User: The target is a DUF2945 domain-containing protein from Paenibacillus.

Target sequence: MSKFKKGDAVQWTSQGQGRTTTKRGTVHIKVLAMRNPGHFLPEGTKKSHIKFDLRVAEFERFIIAVPRGGKSQIIDYYCPRPSLLQLVEEGDNQ

Starting nanobody, numbered sequentially: QVQLVESGGGLVQVGGSLRLSCVVSGSISGGYTLGWYRQAPGKRREMVADIFPNGSTNYAGSVKGRFTISRDNAKKTSYLQMNNVKPEDTGVYYCRLLSDRLYWGQGTQVTVSS

Predicted complex (target, then binder):
Amino acid sequence: MSKFKKGDAVQWTSQGQGRTTTKRGTVHIKVLAMRNPGHFLPEGTKKSHIKFDLRVAEFERFIIAVPRGGKSQIIDYYCPRPSLLQLVEEGDNQ
Amino acid sequence: QVQLVESGGGLVQVGGSLRLSCVVSGSISGGYTLGWYRQAPGKRREMVADIFPNGSTNYAGSVKGRFTISRDNAKKTSYLQMNNVKPEDTGVYYCRLLSDRLYWGQGTQVTVSS
């Protein structure tokens, strides 16, 4: 059973050089083990918007679509280690 | 506090069309993604479509070419135009908002009849 599915709201946090960065987006697609993730990106995705190496892995992964924010029309695509992904918590919407 | 109110659900014949609306109220800082998700009895809630702050869209394969999501940022509203509906489209349709948190509406029933 895959941990995540298309549309899931996910986030992950990384630390580097004394900084903590949290990114948040939606699962675009699951990439099965040994499949090239470049084949699953939206048609016409620019290389500068791909924020991970396009190499195969021996485990399934998830491509995450992350809007840059503001008025930008750019969607960046990430593929973090699956173990780093957490579902986004629900807000209180009384 | 954030509230999402869906409308436009109901009974629709196979092959017909229906338009759902979701109005967002409350304060949300920054950009947010709006989406439509559905749940049929006995199944998990599944993605139908997302529309990102920049207007880009993402669709489930089962609805691509038949459904269109759009948004009106001035009215804080998202729309789902459902065309050529099929029996498998029957379910409760939920509006979803993703910001720093995830918010759901109460849902609107869509029933596709022959």

All structures and binding effects here are computed predictions, not measurements.

What does Asp100→Ile + Arg101→Ser do in the nanobody's CDR3?

Model: Predicted binding is much weaker. Asp100 only grazes target Arg24 and Val88, while Arg101 lies against target Glu89, Glu90 and Gly91. The variant has no reliable pose. Losing a positive side chain beside that acidic stretch may matter, but the two effects cannot be separated.

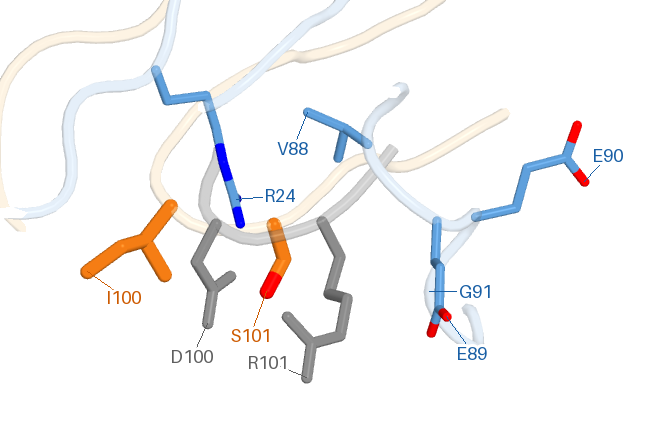
Asp100→Ile + Arg101→Ser near target Arg24 and Val88 to Gly91, with old side chains gray, new ones orange and target residues blue. Only one of the repeated predictions is pictured each time, with dashes for its possible hydrogen bonds; the description keeps to bonds found in a majority of the models.

User: What about Pro53→Ala in CDR2?

Model: Predicted binding is essentially unchanged. Proline rests on target Pro67 and alanine makes no lasting contact, so that touch seems dispensable. The starting design stays.

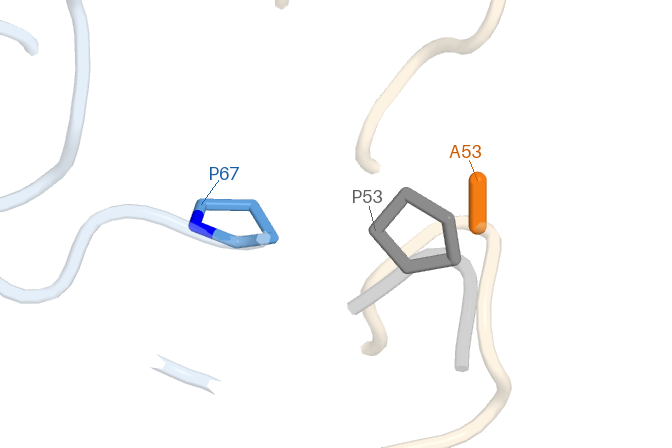
Pro53→Ala beside target Pro67.

User: And Tyr103→Gln in CDR3?

Model: It ranks far below the start. Tyrosine lies along target Gly91, Asp92 and Asn93, and with glutamine the complex cannot be placed confidently. The broad ring probably supports this loop in a way a flexible amide cannot.

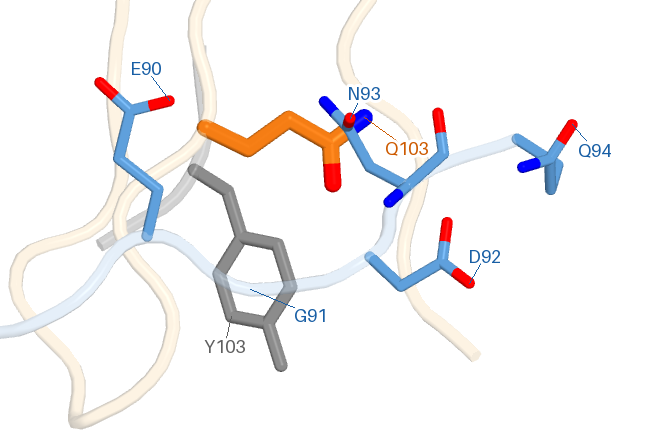
Tyr103→Gln, overlaid on the earlier design's pose, near target Glu90 to Gln94.

User: How does Asp100→Arg + Leu102→Gln fare, both in CDR3?

Model: Predicted binding is stronger, making this the best design so far. Where aspartate barely reached, Arg100 packs against target Arg24 and hydrogen-bonds to it through its own backbone, despite the like charges. Gln102 gives up leucine's contact with target Ala9, but its amide bonds to the backbone of target Val88, and it packs on Val88 and Glu90. The backbone pairing with target Glu89 and Gly91 persists, and binder Arg101 gains a salt bridge to Glu89. Either replacement could be responsible, and both carry forward.

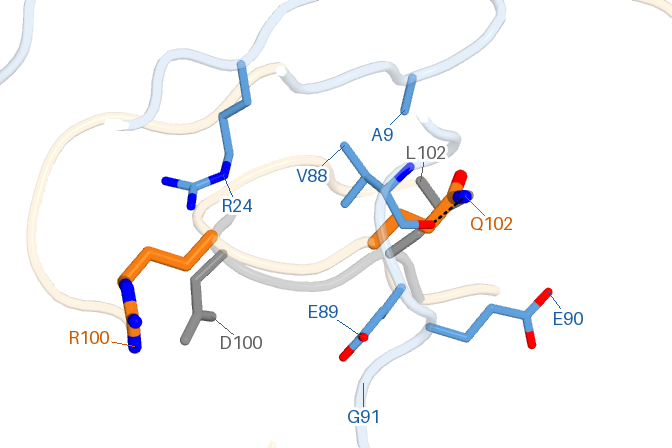
Asp100→Arg + Leu102→Gln near target Ala9, Arg24 and Val88 to Gly91.

User: What happens with Asn58→Asp in CDR2?

Model: It scores above the best design so far and is kept. Asparagine hydrogen-bonds to target Lys6. Aspartate, similar in shape but negative, turns that into a salt bridge and adds a hydrogen bond to target His28, which likely explains the gain.

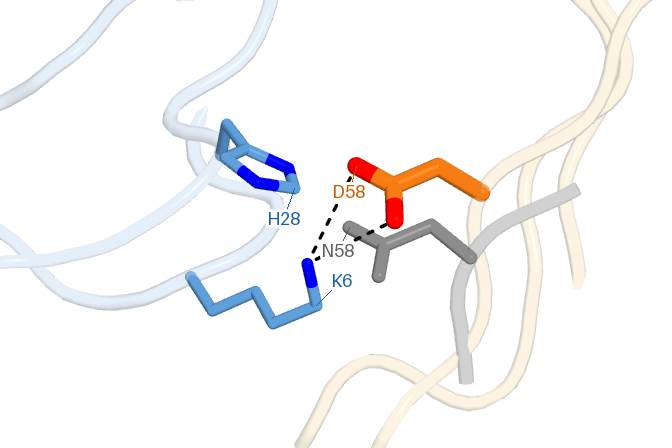
Asn58→Asp with target Lys6 and His28.

User: And Asp58→Asn + Arg101→Ser?

Model: Predicted binding is sharply reduced. Position 58 returns to just a hydrogen bond with target Lys6, already seen to be less favorable. Ser101 merely brushes target Val88 to Gly91, without arginine's salt bridge to Glu89. Two charge pairs vanish together, so serine's share is uncertain.

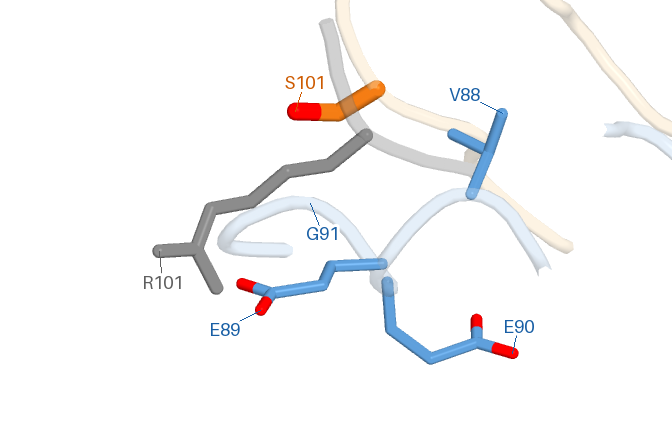
Arg101→Ser near target Val88 to Gly91.

User: What does Pro53→Ile do?

Model: It ranks about level and is not adopted. Isoleucine leaves target Pro67 and only skims Gln73. As with alanine, this position seems to contribute little.

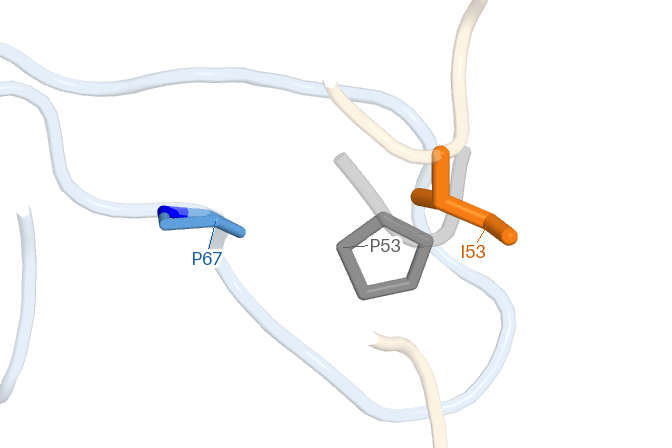
Pro53→Ile beside target Pro67.

User: What about its neighbor, Phe52→Asn?

Model: This is predicted to impair binding. Phenylalanine covers a nonpolar patch formed by target Ala65, Pro67 and Ile75. The small, polar asparagine hardly reaches Pro67 and Ile75, and binder Pro53 also loses Pro67. The patch appears to need a large hydrophobic partner.

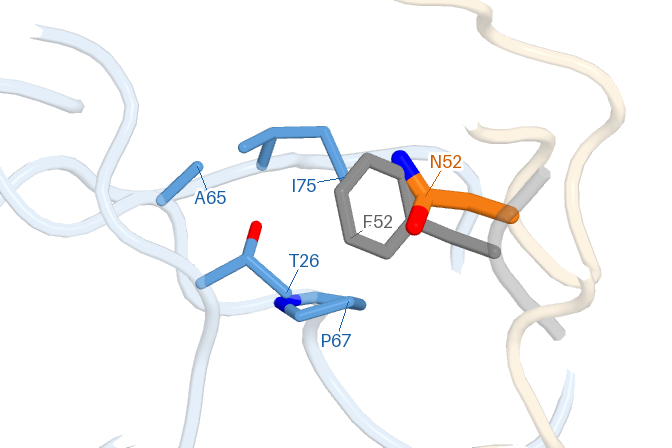
Phe52→Asn among target Thr26, Ala65, Pro67 and Ile75.

User: And Asn54→Asp, also in CDR2?

Model: The variant ranks lower. Asparagine packs on target Gln73 and donates a hydrogen bond to its backbone. Aspartate touches Gln73 and Ile75 but cannot donate that bond, and binder Phe52 slips off target Pro67. A negative charge may sit poorly at the edge of the nonpolar patch.

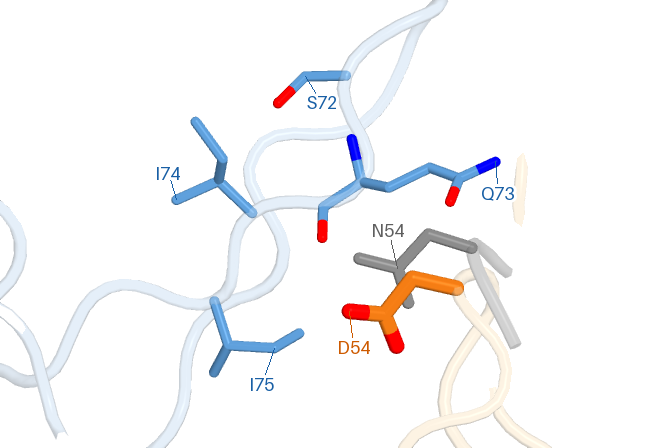
Asn54→Asp alongside target Ser72 to Ile75.

User: How does Leu98→Phe + Tyr103→Val do in CDR3?

Model: Predicted binding is far weaker. Leu98 sits on target Ala9 and Val88, and phenylalanine extends this to Arg24, Gly25 and Thr26. Val103 keeps target Asp92 but loses tyrosine's contact with Gly91. Binder Arg100 stops packing on target Arg24, and binder Arg101 shifts from target Glu90 to Asp92. The added bulk, the missing ring or both may unsettle the loop.

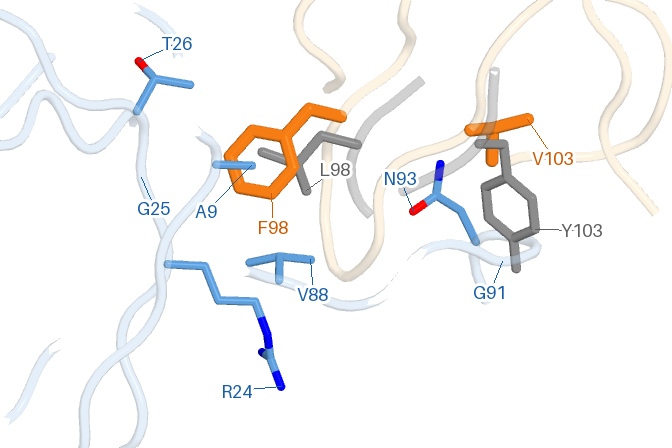
Leu98→Phe + Tyr103→Val near target Ala9, Arg24 to Thr26, Val88, Gly91 and Asn93.

User: What about Asn54→Pro + Tyr59→Phe + Arg100→Lys, across CDR2 and CDR3?

Model: Predicted binding is improved, and all three enter the best design so far. Pro54 gives up the hydrogen bond to target Gln73 but packs on both Gln73 and Ile75, where a rigid, nonpolar ring plausibly fits. Phe59, like tyrosine, scarcely meets target Lys6. Lys100 still packs on target Arg24 and makes a backbone hydrogen bond to it, without arginine's close approach of like charges. No single replacement can be credited.

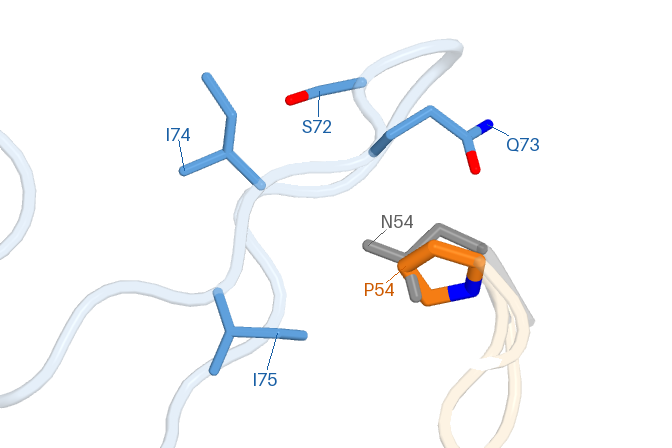
Asn54→Pro alongside target Ser72 to Ile75.

User: And Asp58→Gly?

Model: It scores far below the best design so far. With no side chain, glycine loses both the salt bridge to target Lys6 and the hydrogen bond to His28. A new contact between binder Leu98 and target Arg24 evidently does not compensate.

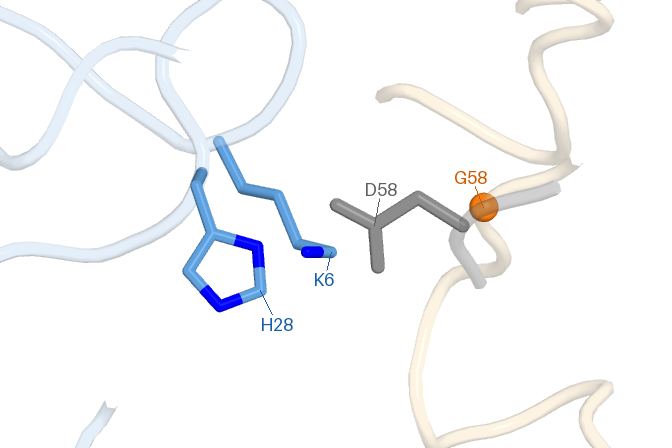
Asp58→Gly with target Lys6 and His28.

User: What comes of Pro54→Gln + Arg96→Tyr?

Model: Predicted binding is greatly reduced. Gln54 leaves target Ile75, bonding to the backbone of Gly70 and lying along Lys71 to Gln73. At the base of CDR3, Tyr96 loses arginine's hydrogen bond to the backbone of target Gly7 and only grazes Gly7 and Thr26. Binder Tyr103 also loses target Asp92. Either replacement could drive the drop.

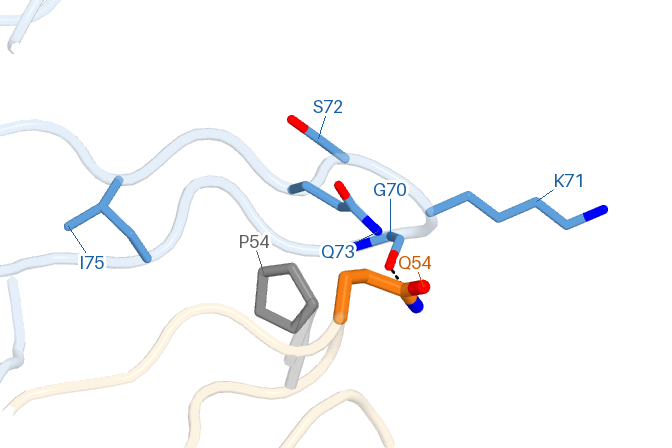
Pro54→Gln near target Gly70 to Gln73 and Ile75.

User: How about Ser99→Asn in CDR3?

Model: Predicted binding stays about the same, and serine is retained. Both small polar residues make only glancing contact with target Arg24, so little seems at stake.

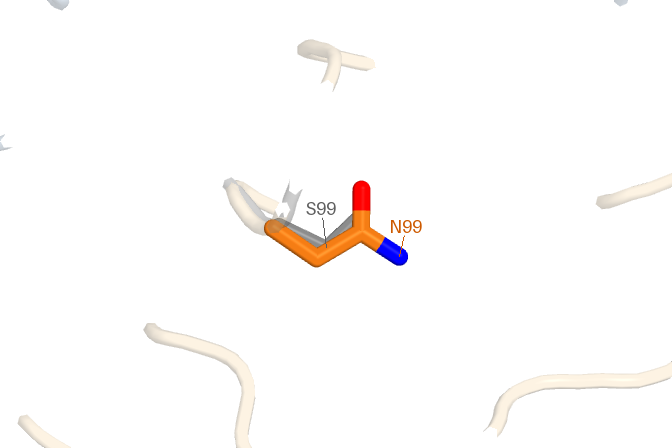
Ser99→Asn, with no target residue close enough to draw.

User: And Phe52→Leu?

Model: Predicted binding is weaker. Leucine still packs on target Pro67 and Ile75 but misses Ala65. Together with the asparagine result, this suggests the patch needs the ring's reach as well as its hydrophobicity.

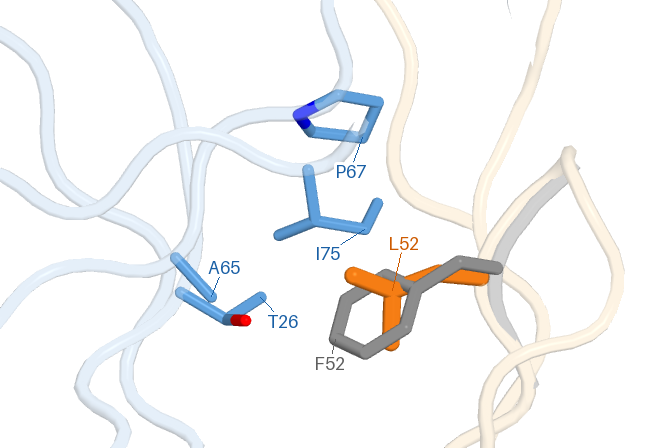
Phe52→Leu among target Thr26, Ala65, Pro67 and Ile75.

User: What does Asp58→Arg do?

Model: The variant ranks much lower. Arginine hydrogen-bonds to target Thr26 and the backbone of Val27, but abandons Lys6 and His28. Those new bonds apparently cannot replace the salt bridge, and a positive charge is a poor match for Lys6.

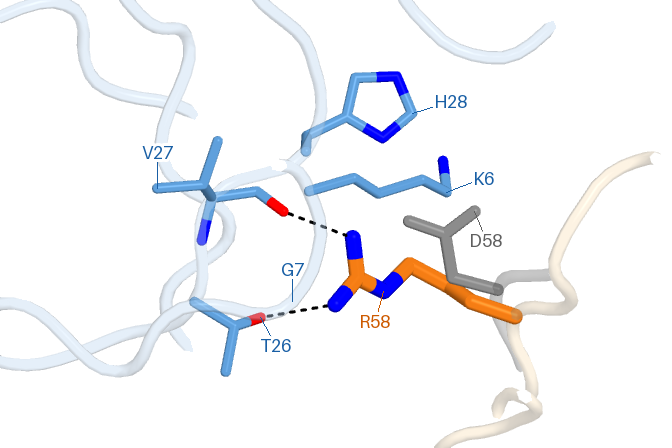
Asp58→Arg near target Lys6, Gly7 and Thr26 to His28.

User: And Pro54→Asp?

Model: It is predicted to impair binding severely. Aspartate touches target Gln73 and Ile75 just as proline does, so those contacts do not explain the drop. Binder Phe52 again loses target Pro67, suggesting that aspartate here disturbs the neighboring hydrophobic packing.

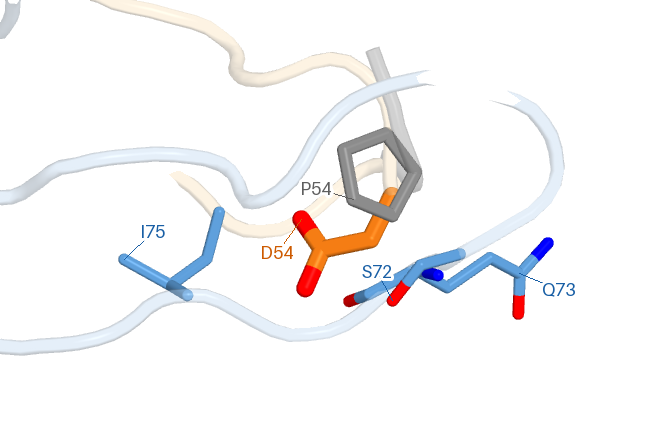
Pro54→Asp near target Ser72, Gln73 and Ile75.

User: What about Arg101→Gly?

Model: Predicted binding is reduced. The salt bridge to target Glu89 and the packing on Glu90 and Gly91 disappear, leaving a faint touch on Val88. This lone replacement supports the value of a long, positive side chain here, though glycine may also loosen the loop.

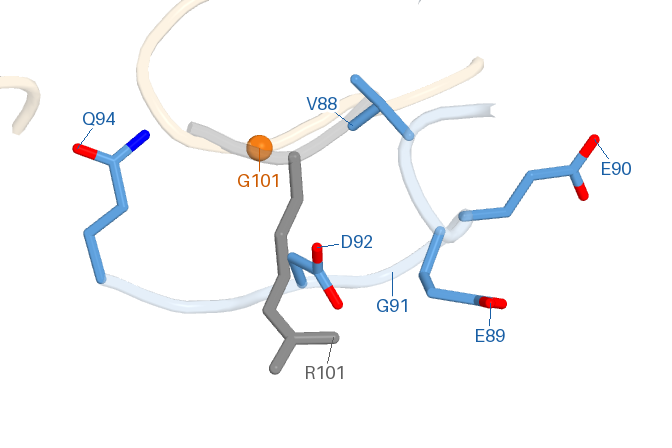
Arg101→Gly near target Val88 to Asp92 and Gln94.

User: And Leu98→Tyr + Ser99→Ala + Tyr103→Leu?

Model: It scores far lower. Before the change, Leu98 rests on target Ala9 and Val88, Ser99 skims Arg24, and Tyr103 covers Gly91 and Asp92. Afterward there is no dependable pose to interpret. The result echoes the earlier pairing of an aromatic at 98 with loss of the ring at 103, without isolating either.

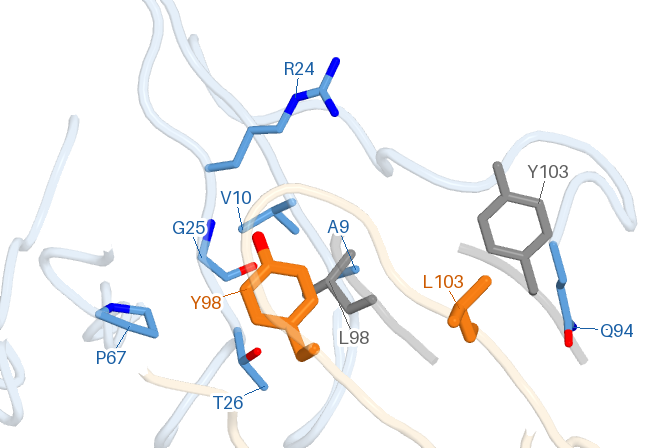
Leu98→Tyr + Tyr103→Leu near target Ala9, Val10, Arg24 to Thr26, Pro67 and Gln94.

User: Which design is best overall?

Model: The one carrying Asn54→Pro + Asn58→Asp + Tyr59→Phe + Asp100→Lys + Leu102→Gln. It ranks far above the start, with a confidently predicted interface.

Final sequence: QVQLVESGGGLVQVGGSLRLSCVVSGSISGGYTLGWYRQAPGKRREMVADIFPPGSTDFAGSVKGRFTISRDNAKKTSYLQMNNVKPEDTGVYYCRLLSKRQYWGQGTQVTVSS

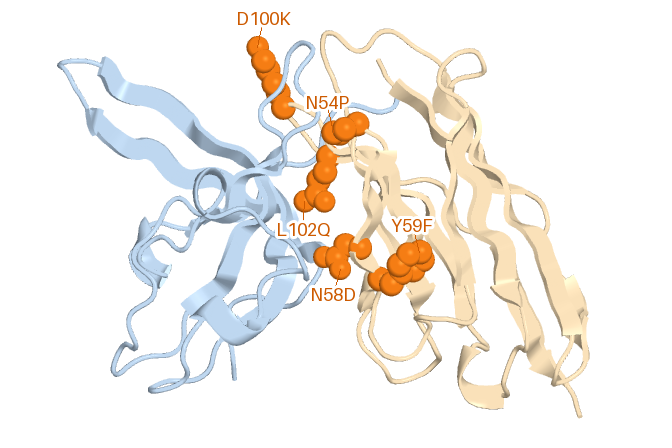
The final complex, with target pale blue, binder pale orange and side chains that differ from the start as orange spheres.

User: What does this target want from a binder?

Model: In CDR2, the predictions favor a negative Asp58 facing target Lys6 and His28, and an aromatic Phe52 spanning target Ala65, Pro67 and Ile75. In CDR3, they favor a positive Arg101 against target Glu89 and the ring of Tyr103 along target Gly91 and Asp92.

Binder Pro54 on target Gln73 and Ile75, Lys100 on target Arg24, and Gln102 bonding to the target's Val88, Glu89 and Gly91 backbone are favored only as parts of combinations. Binder Arg96 and Leu98 look worth keeping, though neither is replaced alone. Framework Tyr37, Met47 and Trp104 contact target Gly7, Lys6 and Glu90 respectively, but are untested. Binder positions 53 and 99 tolerate the replacements tried.

The predictions argue against aspartate at binder position 54, removing or reversing the charge at 58, shrinking 52 or 101, and giving up the ring at 103. Extra contacts elsewhere do not appear to make up for losing these anchors.